# A nanobody on the helix and strand of a clostridial DNA helicase

The surface this nanobody covers, on a DNA helicase from Clostridia, consists of a short strand near the start of the chain and the helices that follow it. Hydrophobic side chains lie across its middle, with charged ones around the rim.

The target sequence, which may be one domain of the helicase, is: MPKILRTDKFVEEFLHLDSKEKKQVIKTLQLLESNPRHPSLQVHRIKGTALWEAYANKDIRVIYEQTGDTLLLLVCGHHDLLKRY

The starting nanobody is: QVQLQESGGGLVQAGGSLTLSCAVSGLTVSDNDIGWFRQAPGKEREFVAAITSSGGRTYYTDSVKGRFTISRDNAKNTVFLQMNSLKPEDTAVYYCAASSEDETVILYTPGDFAYWGQGTQVTVSS

Backbone model:
Amino acid sequence: MPKILRTDKFVEEFLHLDSKEKKQVIKTLQLLESNPRHPSLQVHRIKGTALWEAYANKDIRVIYEQTGDTLLLLVCGHHDLLKRY
Amino acid sequence: QVQLQESGGGLVQAGGSLTLSCAVSGLTVSDNDIGWFRQAPGKEREFVAAITSSGGRTYYTDSVKGRFTISRDNAKNTVFLQMNSLKPEDTAVYYCAASSEDETVILYTPGDFAYWGQGTQVTVSS
């Protein structure tokens, strides 16, 4: 199972989400920890980077870095706000 | 045995101030993430503020930013929540919570915290 870490920015962005969005991100992190290949996650590498993106829903994304068996959560939020990734 | 005991709650007029205290025994407040949560009748317990074990970084829910300040006194093993410009919407039971030692809190949800106080009522009248 991967070790999950997070940046301060990840926590700050998570705390801005509403309660429904927070629950969706929580479920996404649970899946990343238990079954990172689950189809609903739609995990893919962001083109031109070493970063990964997972779906919390059609609008909310989780962006992370993977090194060995460690996942470093970098940012989450609405797809439009994360376009610079 | 870990105990967290909140105090300082009460009735206050809107616009007023209160300071909550969380006296901790059985763990060291500087070695654990300490947070404040609140629960209004009929609602889920929600995150209010936290102070991290390392570096003393603070986090706040948006509705309290600029009004509430979390701090700690390591010598007294106590964490405080200074609440200014109180609103009727701040009415709730306030709980102090602590993480397990050496665990980094990921999301500041109630499930991230191992130890809880009994709560103190804060009532803000209009």

Residues are numbered sequentially along each chain, without an antibody numbering scheme. All structures and outcomes here are computed, so statements about binding reflect predicted interface quality and rest on no experiment.

At the outset, the binder's CDR3 loop runs past target R6 and onto the hydrophobic patch, while CDR2 faces target D8 and E12. From the framework, binder E44 pairs with target K23, F47 rests on target L15, and D62 hydrogen-bonds to target H16. Each mutant is made from the incumbent, the best design so far, and compared with it.

## CDR2 at the charged rim

The first mutant carries T52E and S54R, at CDR2 positions with no lasting hold on the target. Predicted stability is essentially unchanged, and the starting design remains the incumbent. E52 forms a salt bridge with target R6 but also sits near the like-charged D8, so attraction and repulsion may cancel. R54 finds no steady partner, and binder I106 gains a backbone hydrogen bond to R6.

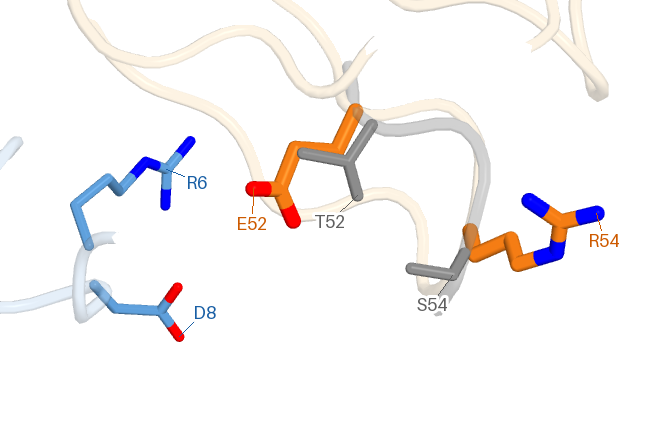
T52E and S54R beside target R6 and D8, with old side chains in gray, new ones in orange and target residues in blue. These views use one predicted model apiece and draw its polar contacts as dashes; the discussion ignores those that don't recur across predictions.

## CDR3 on the hydrophobic patch

L107V and Y108H alter neighbors in CDR3. Binder L107 lies against target F10, F14, I26 and L29, while Y108 touches V11 and hydrogen-bonds to R6. The pair is predicted to destabilize the complex severely. No reliable binding arrangement emerges, so there are no new contacts to read. Valine is shorter than leucine and histidine is smaller and more polar than tyrosine, so both may cover the patch less well.

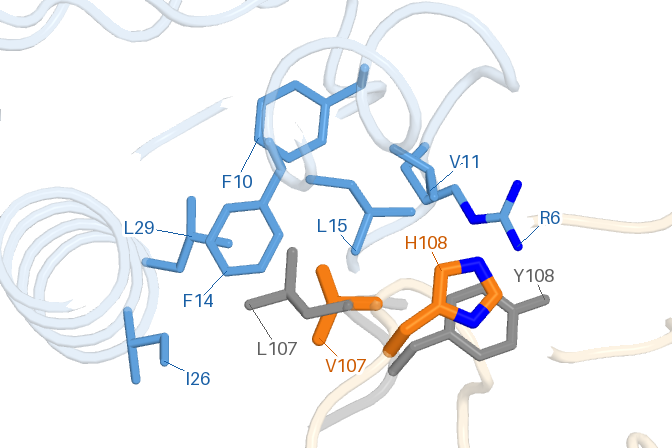
L107V and Y108H with target R6, F10, V11 and F14.

The next mutant combines V105I, L107E, Y108N and T109S. Besides L107 and Y108, this affects V105, whose backbone hydrogen-bonds to target R6, and T109, which touches I26. Again a large destabilization is predicted, with the binder's placement uncertain. A carboxylate among phenylalanines would be costly to strip of water, although four simultaneous replacements prevent a firm assignment.

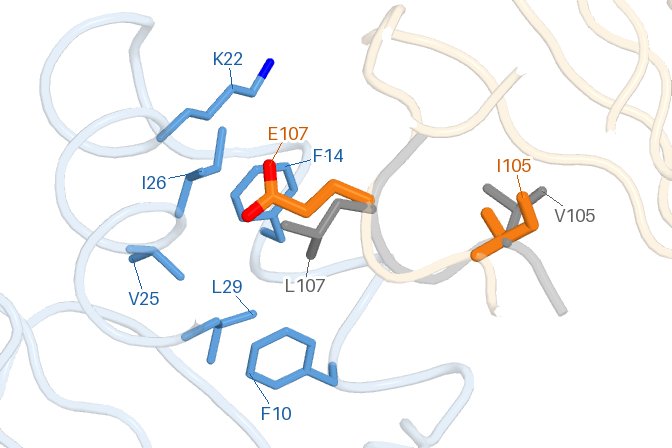
L107E and V105I near target F10, F14, I26 and L29.

Y59V, V105S, I106L and L107V span two loops. Binder Y59, in CDR2, hydrogen-bonds to target R6 and D8 and lies across V11, E12 and L15. V105 and I106 meet R6, and L107 occupies the patch. This mutant is predicted to destabilize the complex greatly and has no convincing docked structure. Shrinking both Y59 and L107 plausibly leaves gaps on the helix surface.

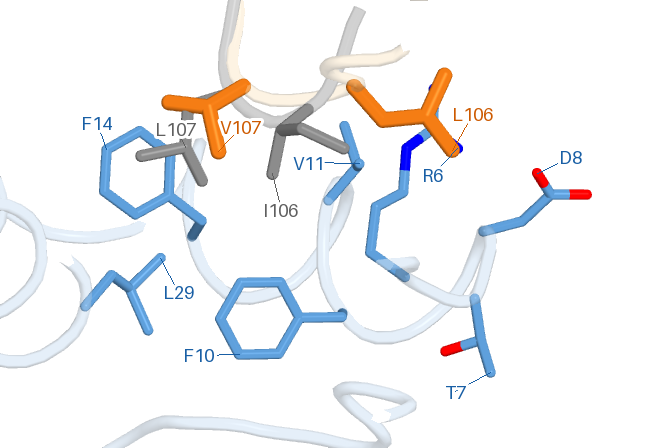
I106L and L107V with target R6, F10, V11 and F14.

R57K, Y59V, L107R and Y108E replace those two residues along with Y108, on target V11, and R57, which rests against D8 and forms salt bridges with D8 and E12. The modelled complex is far less stable, and its geometry is unresolved. Lysine preserves the charge at 57, but the other replacements remove a ring and bring charges to largely nonpolar surface, a likely penalty.

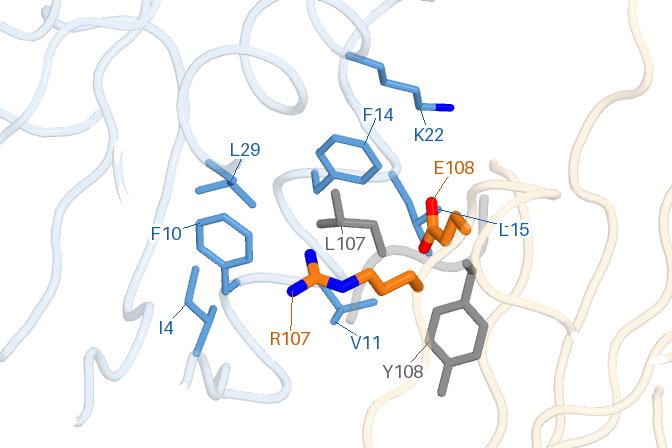
L107R and Y108E beside target F10, V11, F14 and L15.

## CDR3 beside the strand

S99Q changes a residue with no persistent target contact, and V105L changes the valine whose backbone bonds to target R6. Together they are predicted to stabilize the complex, and this mutant becomes the incumbent.

Q99 still makes no steady contact, while L105 now lies against R6. The contacts around it shift: I106 trades side-chain contact with R6 for a backbone hydrogen bond, T109 gains target F14, L107 no longer reaches L29, and Y108 loses its hydrogen bond to R6. The longer leucine may seat the loop better along the arginine's nonpolar stem, though an indirect contribution from Q99 cannot be excluded.

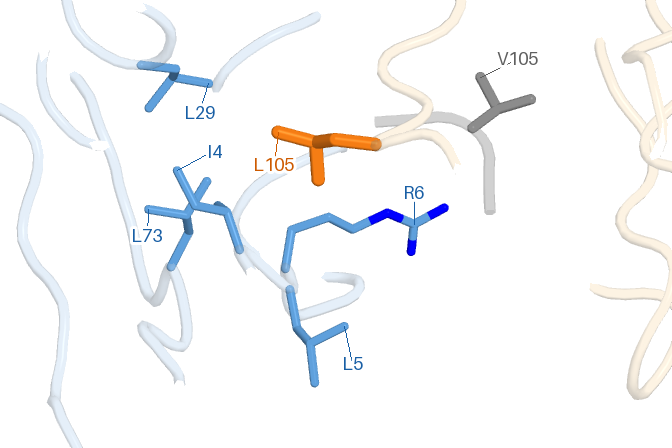
V105L among target I4, L5, R6 and L29.

## Both loops along the helix

Y59V and L107N replace the tyrosine spanning target V11, E12 and L15 and the leucine now resting on F10 and F14. The prediction is a sharp loss of stability, with no trustworthy placement. Valine probably cannot cover the tyrosine's footprint, and asparagine offers a polar amide to a greasy surface.

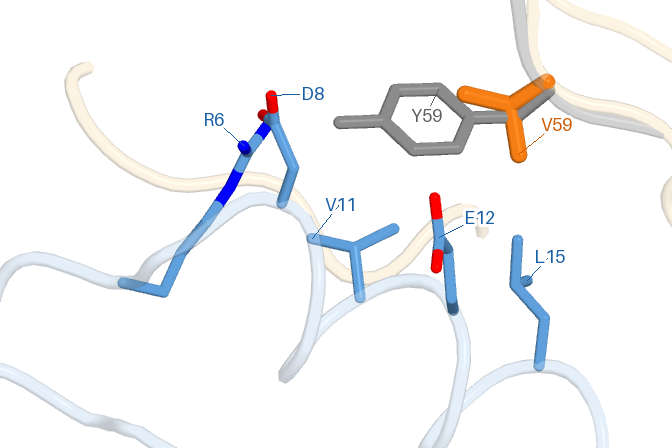
Y59V with target R6, D8, V11, E12 and L15.

Y59Q and Y108F change the tyrosines that both touch target V11. They too are predicted to destabilize the complex strongly, leaving the binding mode undefined. Glutamine can hydrogen-bond but lacks the broad ring, which may matter at 59. Y108F removes only a hydroxyl, yet this pairing cannot show that it is harmless.

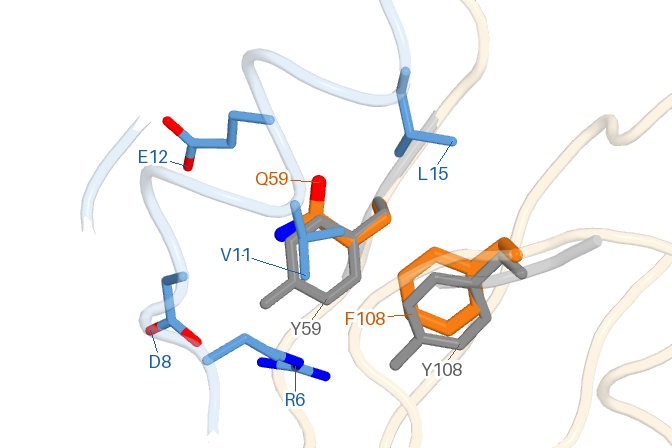
Y59Q and Y108F around target R6, D8, V11 and L15.

## The CDR3 approach to R6

In the mutant with E103I and I106V, the old glutamate has no regular target partner and the old isoleucine bonds to target R6 through its backbone. The computed stability barely moves, so the incumbent stays. I103 also remains free of steady contacts, and V106 keeps the hydrogen bond. A backbone interaction can survive a modest side-chain change, which probably explains the tolerance.

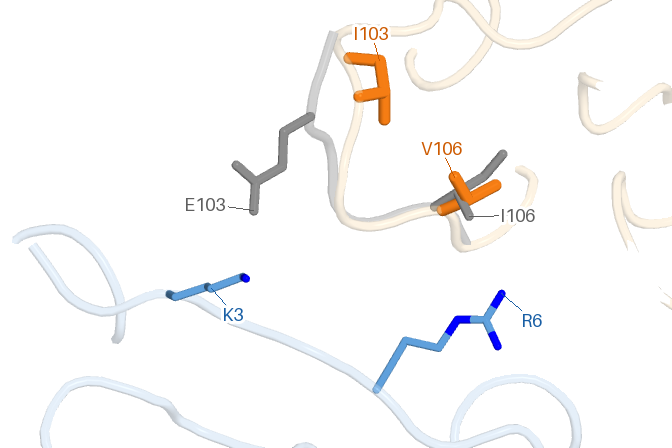
I106V and E103I near target K3 and R6.

Y59N, L105F, L107P and Y108S together alter the residues on the target's V11–L15 stretch, R6, the phenylalanine pair and V11, respectively. A major destabilization is predicted, and the binder has no dependable position. Both tyrosine rings are gone, and proline may distort the loop, so little can be learned about F105 itself.

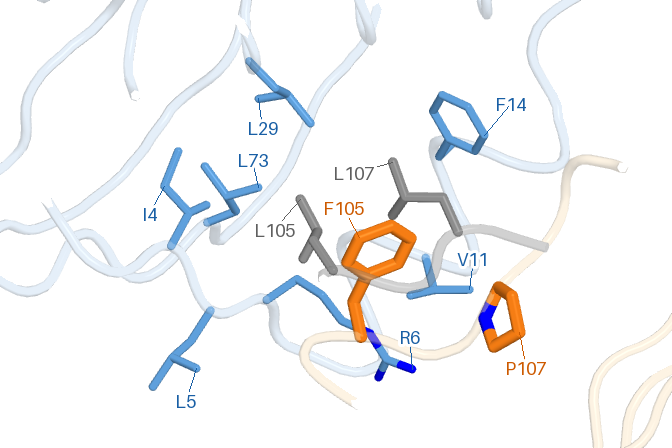
L105F and L107P with target I4, R6, V11 and F14.

L105E and T109V replace the leucine against target R6 and the threonine touching F14 and I26. This mutant is predicted to destabilize the complex and is set aside. E105 nonetheless touches L5 and R6, hydrogen-bonds to the R6 backbone and forms a salt bridge with its side chain. V109 keeps F14 but loses I26. Placing a charge close to a hydrophobic strand may cost more than the new bonds repay, but the two effects are not separated.

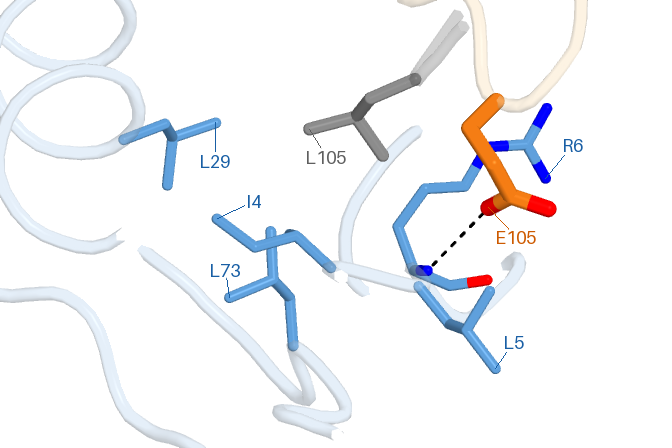
L105E beside target I4, L5, R6 and L29.

L105Q and L107W exchange the leucines on target R6 and on F10 and F14. The predicted complex is heavily destabilized, with no credible arrangement. Tryptophan is hydrophobic but much bulkier than leucine, so shape may count as much as greasiness at 107. The polar glutamine could also contribute.

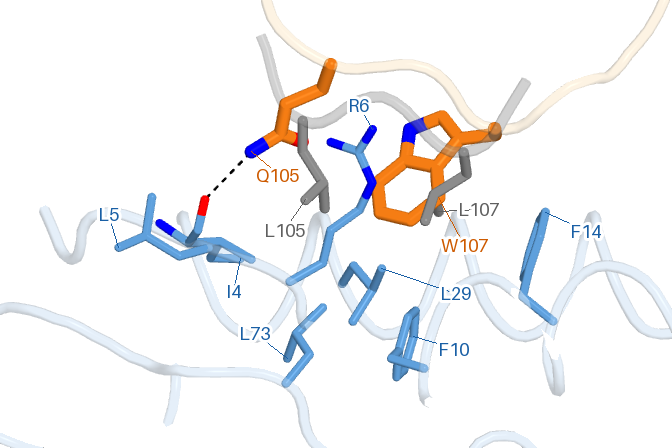
L107W and L105Q with target R6, F10, F14 and L29.

## Charged residues and the edges of the patch

R57K and Y59K put lysines where arginine pairs with target D8 and E12 and tyrosine lies over V11, E12 and L15. Modelling predicts a much less stable complex and cannot place the binder with confidence. Although positive charge suits the acidic neighborhood, lysine reproduces neither arginine's forked hydrogen-bonding group nor tyrosine's flat face, and either loss may matter.

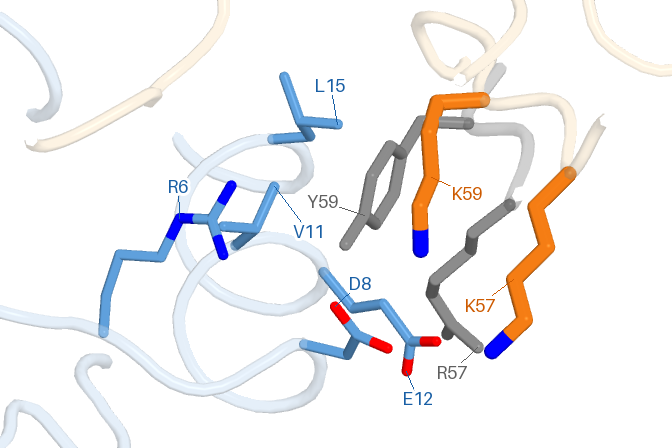
Y59K and R57K facing target D8, V11, E12 and L15.

R57Y, E103G, L105S and Y108F affect the arginine paired with target D8 and E12, a glutamate without steady contacts, the leucine on R6 and the tyrosine on V11. Predicted stability falls steeply, and no clear binding mode remains. Y59 and L107 are both intact, so keeping them is not sufficient. Losing the salt bridges of R57 is one plausible cause among several.

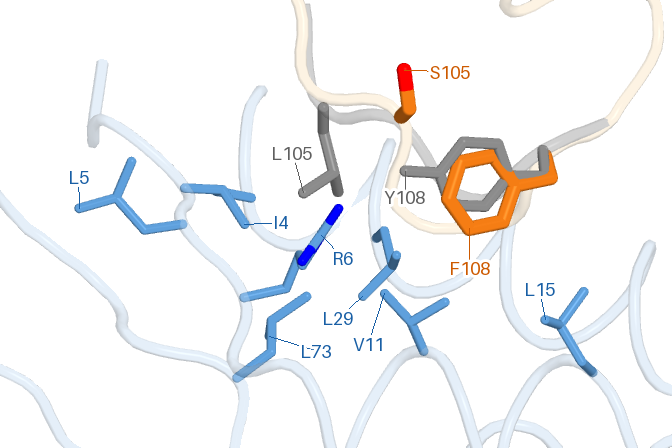
L105S and Y108F near target L5, R6, V11 and L15.

T52E, S54R, E103R and T109V combine changes at positions lacking steady contacts with a change to the threonine on target F14 and I26. The combination is predicted to stabilize the complex and takes over as the incumbent.

E52 again pairs with R6 while lying near D8, and neither R54 nor R103 holds the target steadily. V109 touches F14 alone, and binder Y108 extends its contact to L15. Valine may suit the edge of the patch, but the contacts do not clearly explain the gain. T52E and S54R were neutral on the starting design, and T109V appeared in a less stable mutant, so none can claim the credit. The result does strengthen suspicion of L105E in that earlier pair.

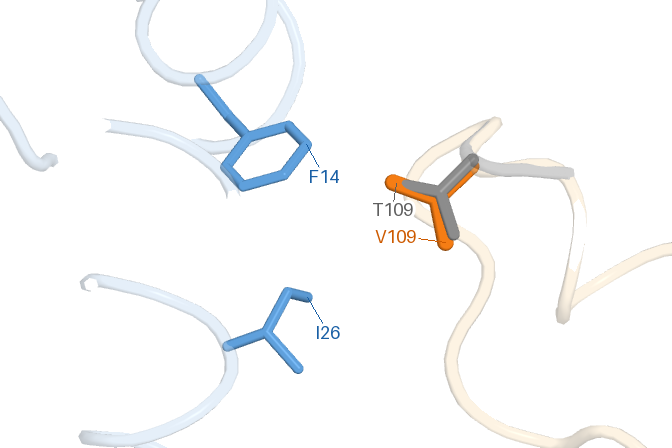
T109V beside target F14 and I26.

## CDR3 from strand to helix

L105M and I106F replace the residues that meet target R6 by side chain and by backbone, respectively. They are predicted to destabilize the complex, and neither is kept. M105 touches I4 and L29 instead of R6, while F106 retains the backbone bond. Leaving R6 may be unfavorable, or the larger ring at 106 may disturb the loop.

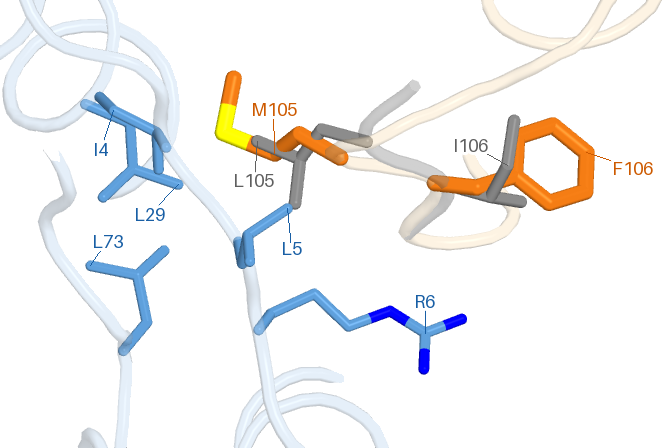
L105M and I106F with target I4, R6 and L29.

Y59S, I106R, Y108N and V109N make the interface more polar. In the incumbent, Y59 bonds to target D8 and covers V11, E12 and L15, I106 bonds to R6, Y108 touches V11 and L15, and V109 touches F14. The expected destabilization is large, with no well-defined complex. Much nonpolar contact is probably lost, and R106 may also repel target R6.

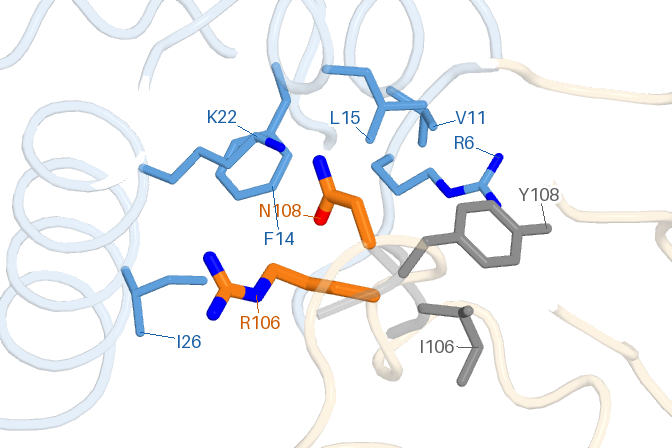
I106R and Y108N near target R6, V11, F14 and L15.

Y59F, L107D, Y108L and V109L change the tyrosine bonded to target D8, the leucine on F10 and F14, the tyrosine on V11 and L15, and the valine on F14. These replacements are predicted to destabilize the complex profoundly, and the placement is again unreliable. Aspartate in the hydrophobic patch is a natural suspect, although F59 also gives up the hydroxyl that bonds to D8.

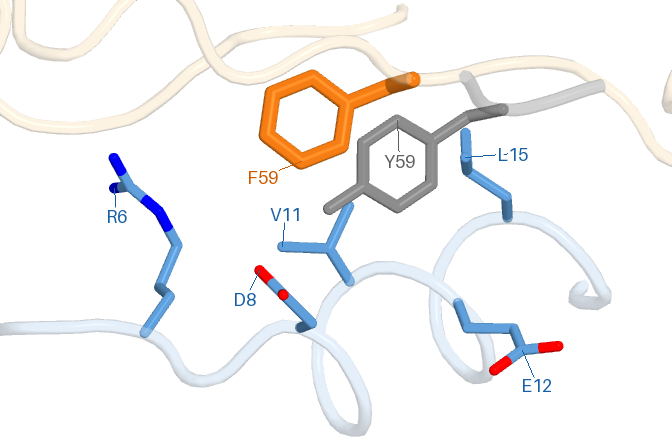
Y59F with target R6, D8, V11, E12 and L15.

## What this surface asks of a binder

The best design carries S99Q and V105L together with T52E, S54R, E103R and T109V. It is predicted to form a more stable complex than the starting nanobody, with moderate confidence in the modelled interface.

Its sequence is: QVQLQESGGGLVQAGGSLTLSCAVSGLTVSDNDIGWFRQAPGKEREFVAAIESRGGRTYYTDSVKGRFTISRDNAKNTVFLQMNSLKPEDTAVYYCAAQSEDRTLILYVPGDFAYWGQGTQVTVSS

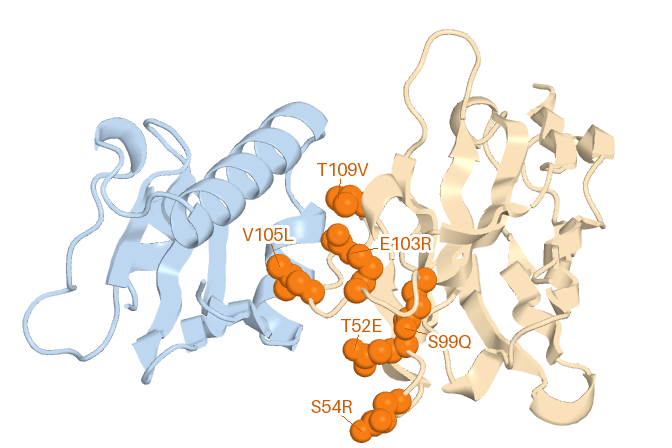
The whole final complex, with the target in pale blue, the binder in pale orange and side chains that differ from the start as orange spheres.

The predictions favor a closely fitted hydrophobic center: leucine at binder 107 against target F10 and F14, and tyrosines at 59 and 108 over V11 and L15, with Y59 also bonding to D8. Every severely destabilized mutant changes at least one of these residues, though never alone, so their individual importance remains an inference.

Around that center, the favored design has arginine at 57 for target D8 and E12, leucine at 105 against R6, and valine at 109 beside F14. Position 106 supplies a backbone bond and appears to accept isoleucine or valine. Framework E44, F47 and D62 retain their contacts but are untested, and the benefit of glutamate at 52 is uncertain.

The predictions argue against putting charged or small polar side chains on the hydrophobic patch, giving up the tyrosines, or making 107 shorter or much bulkier. They also caution against judging a design by its salt bridges, since gaining one with R6 does not reliably bring a more stable modelled complex.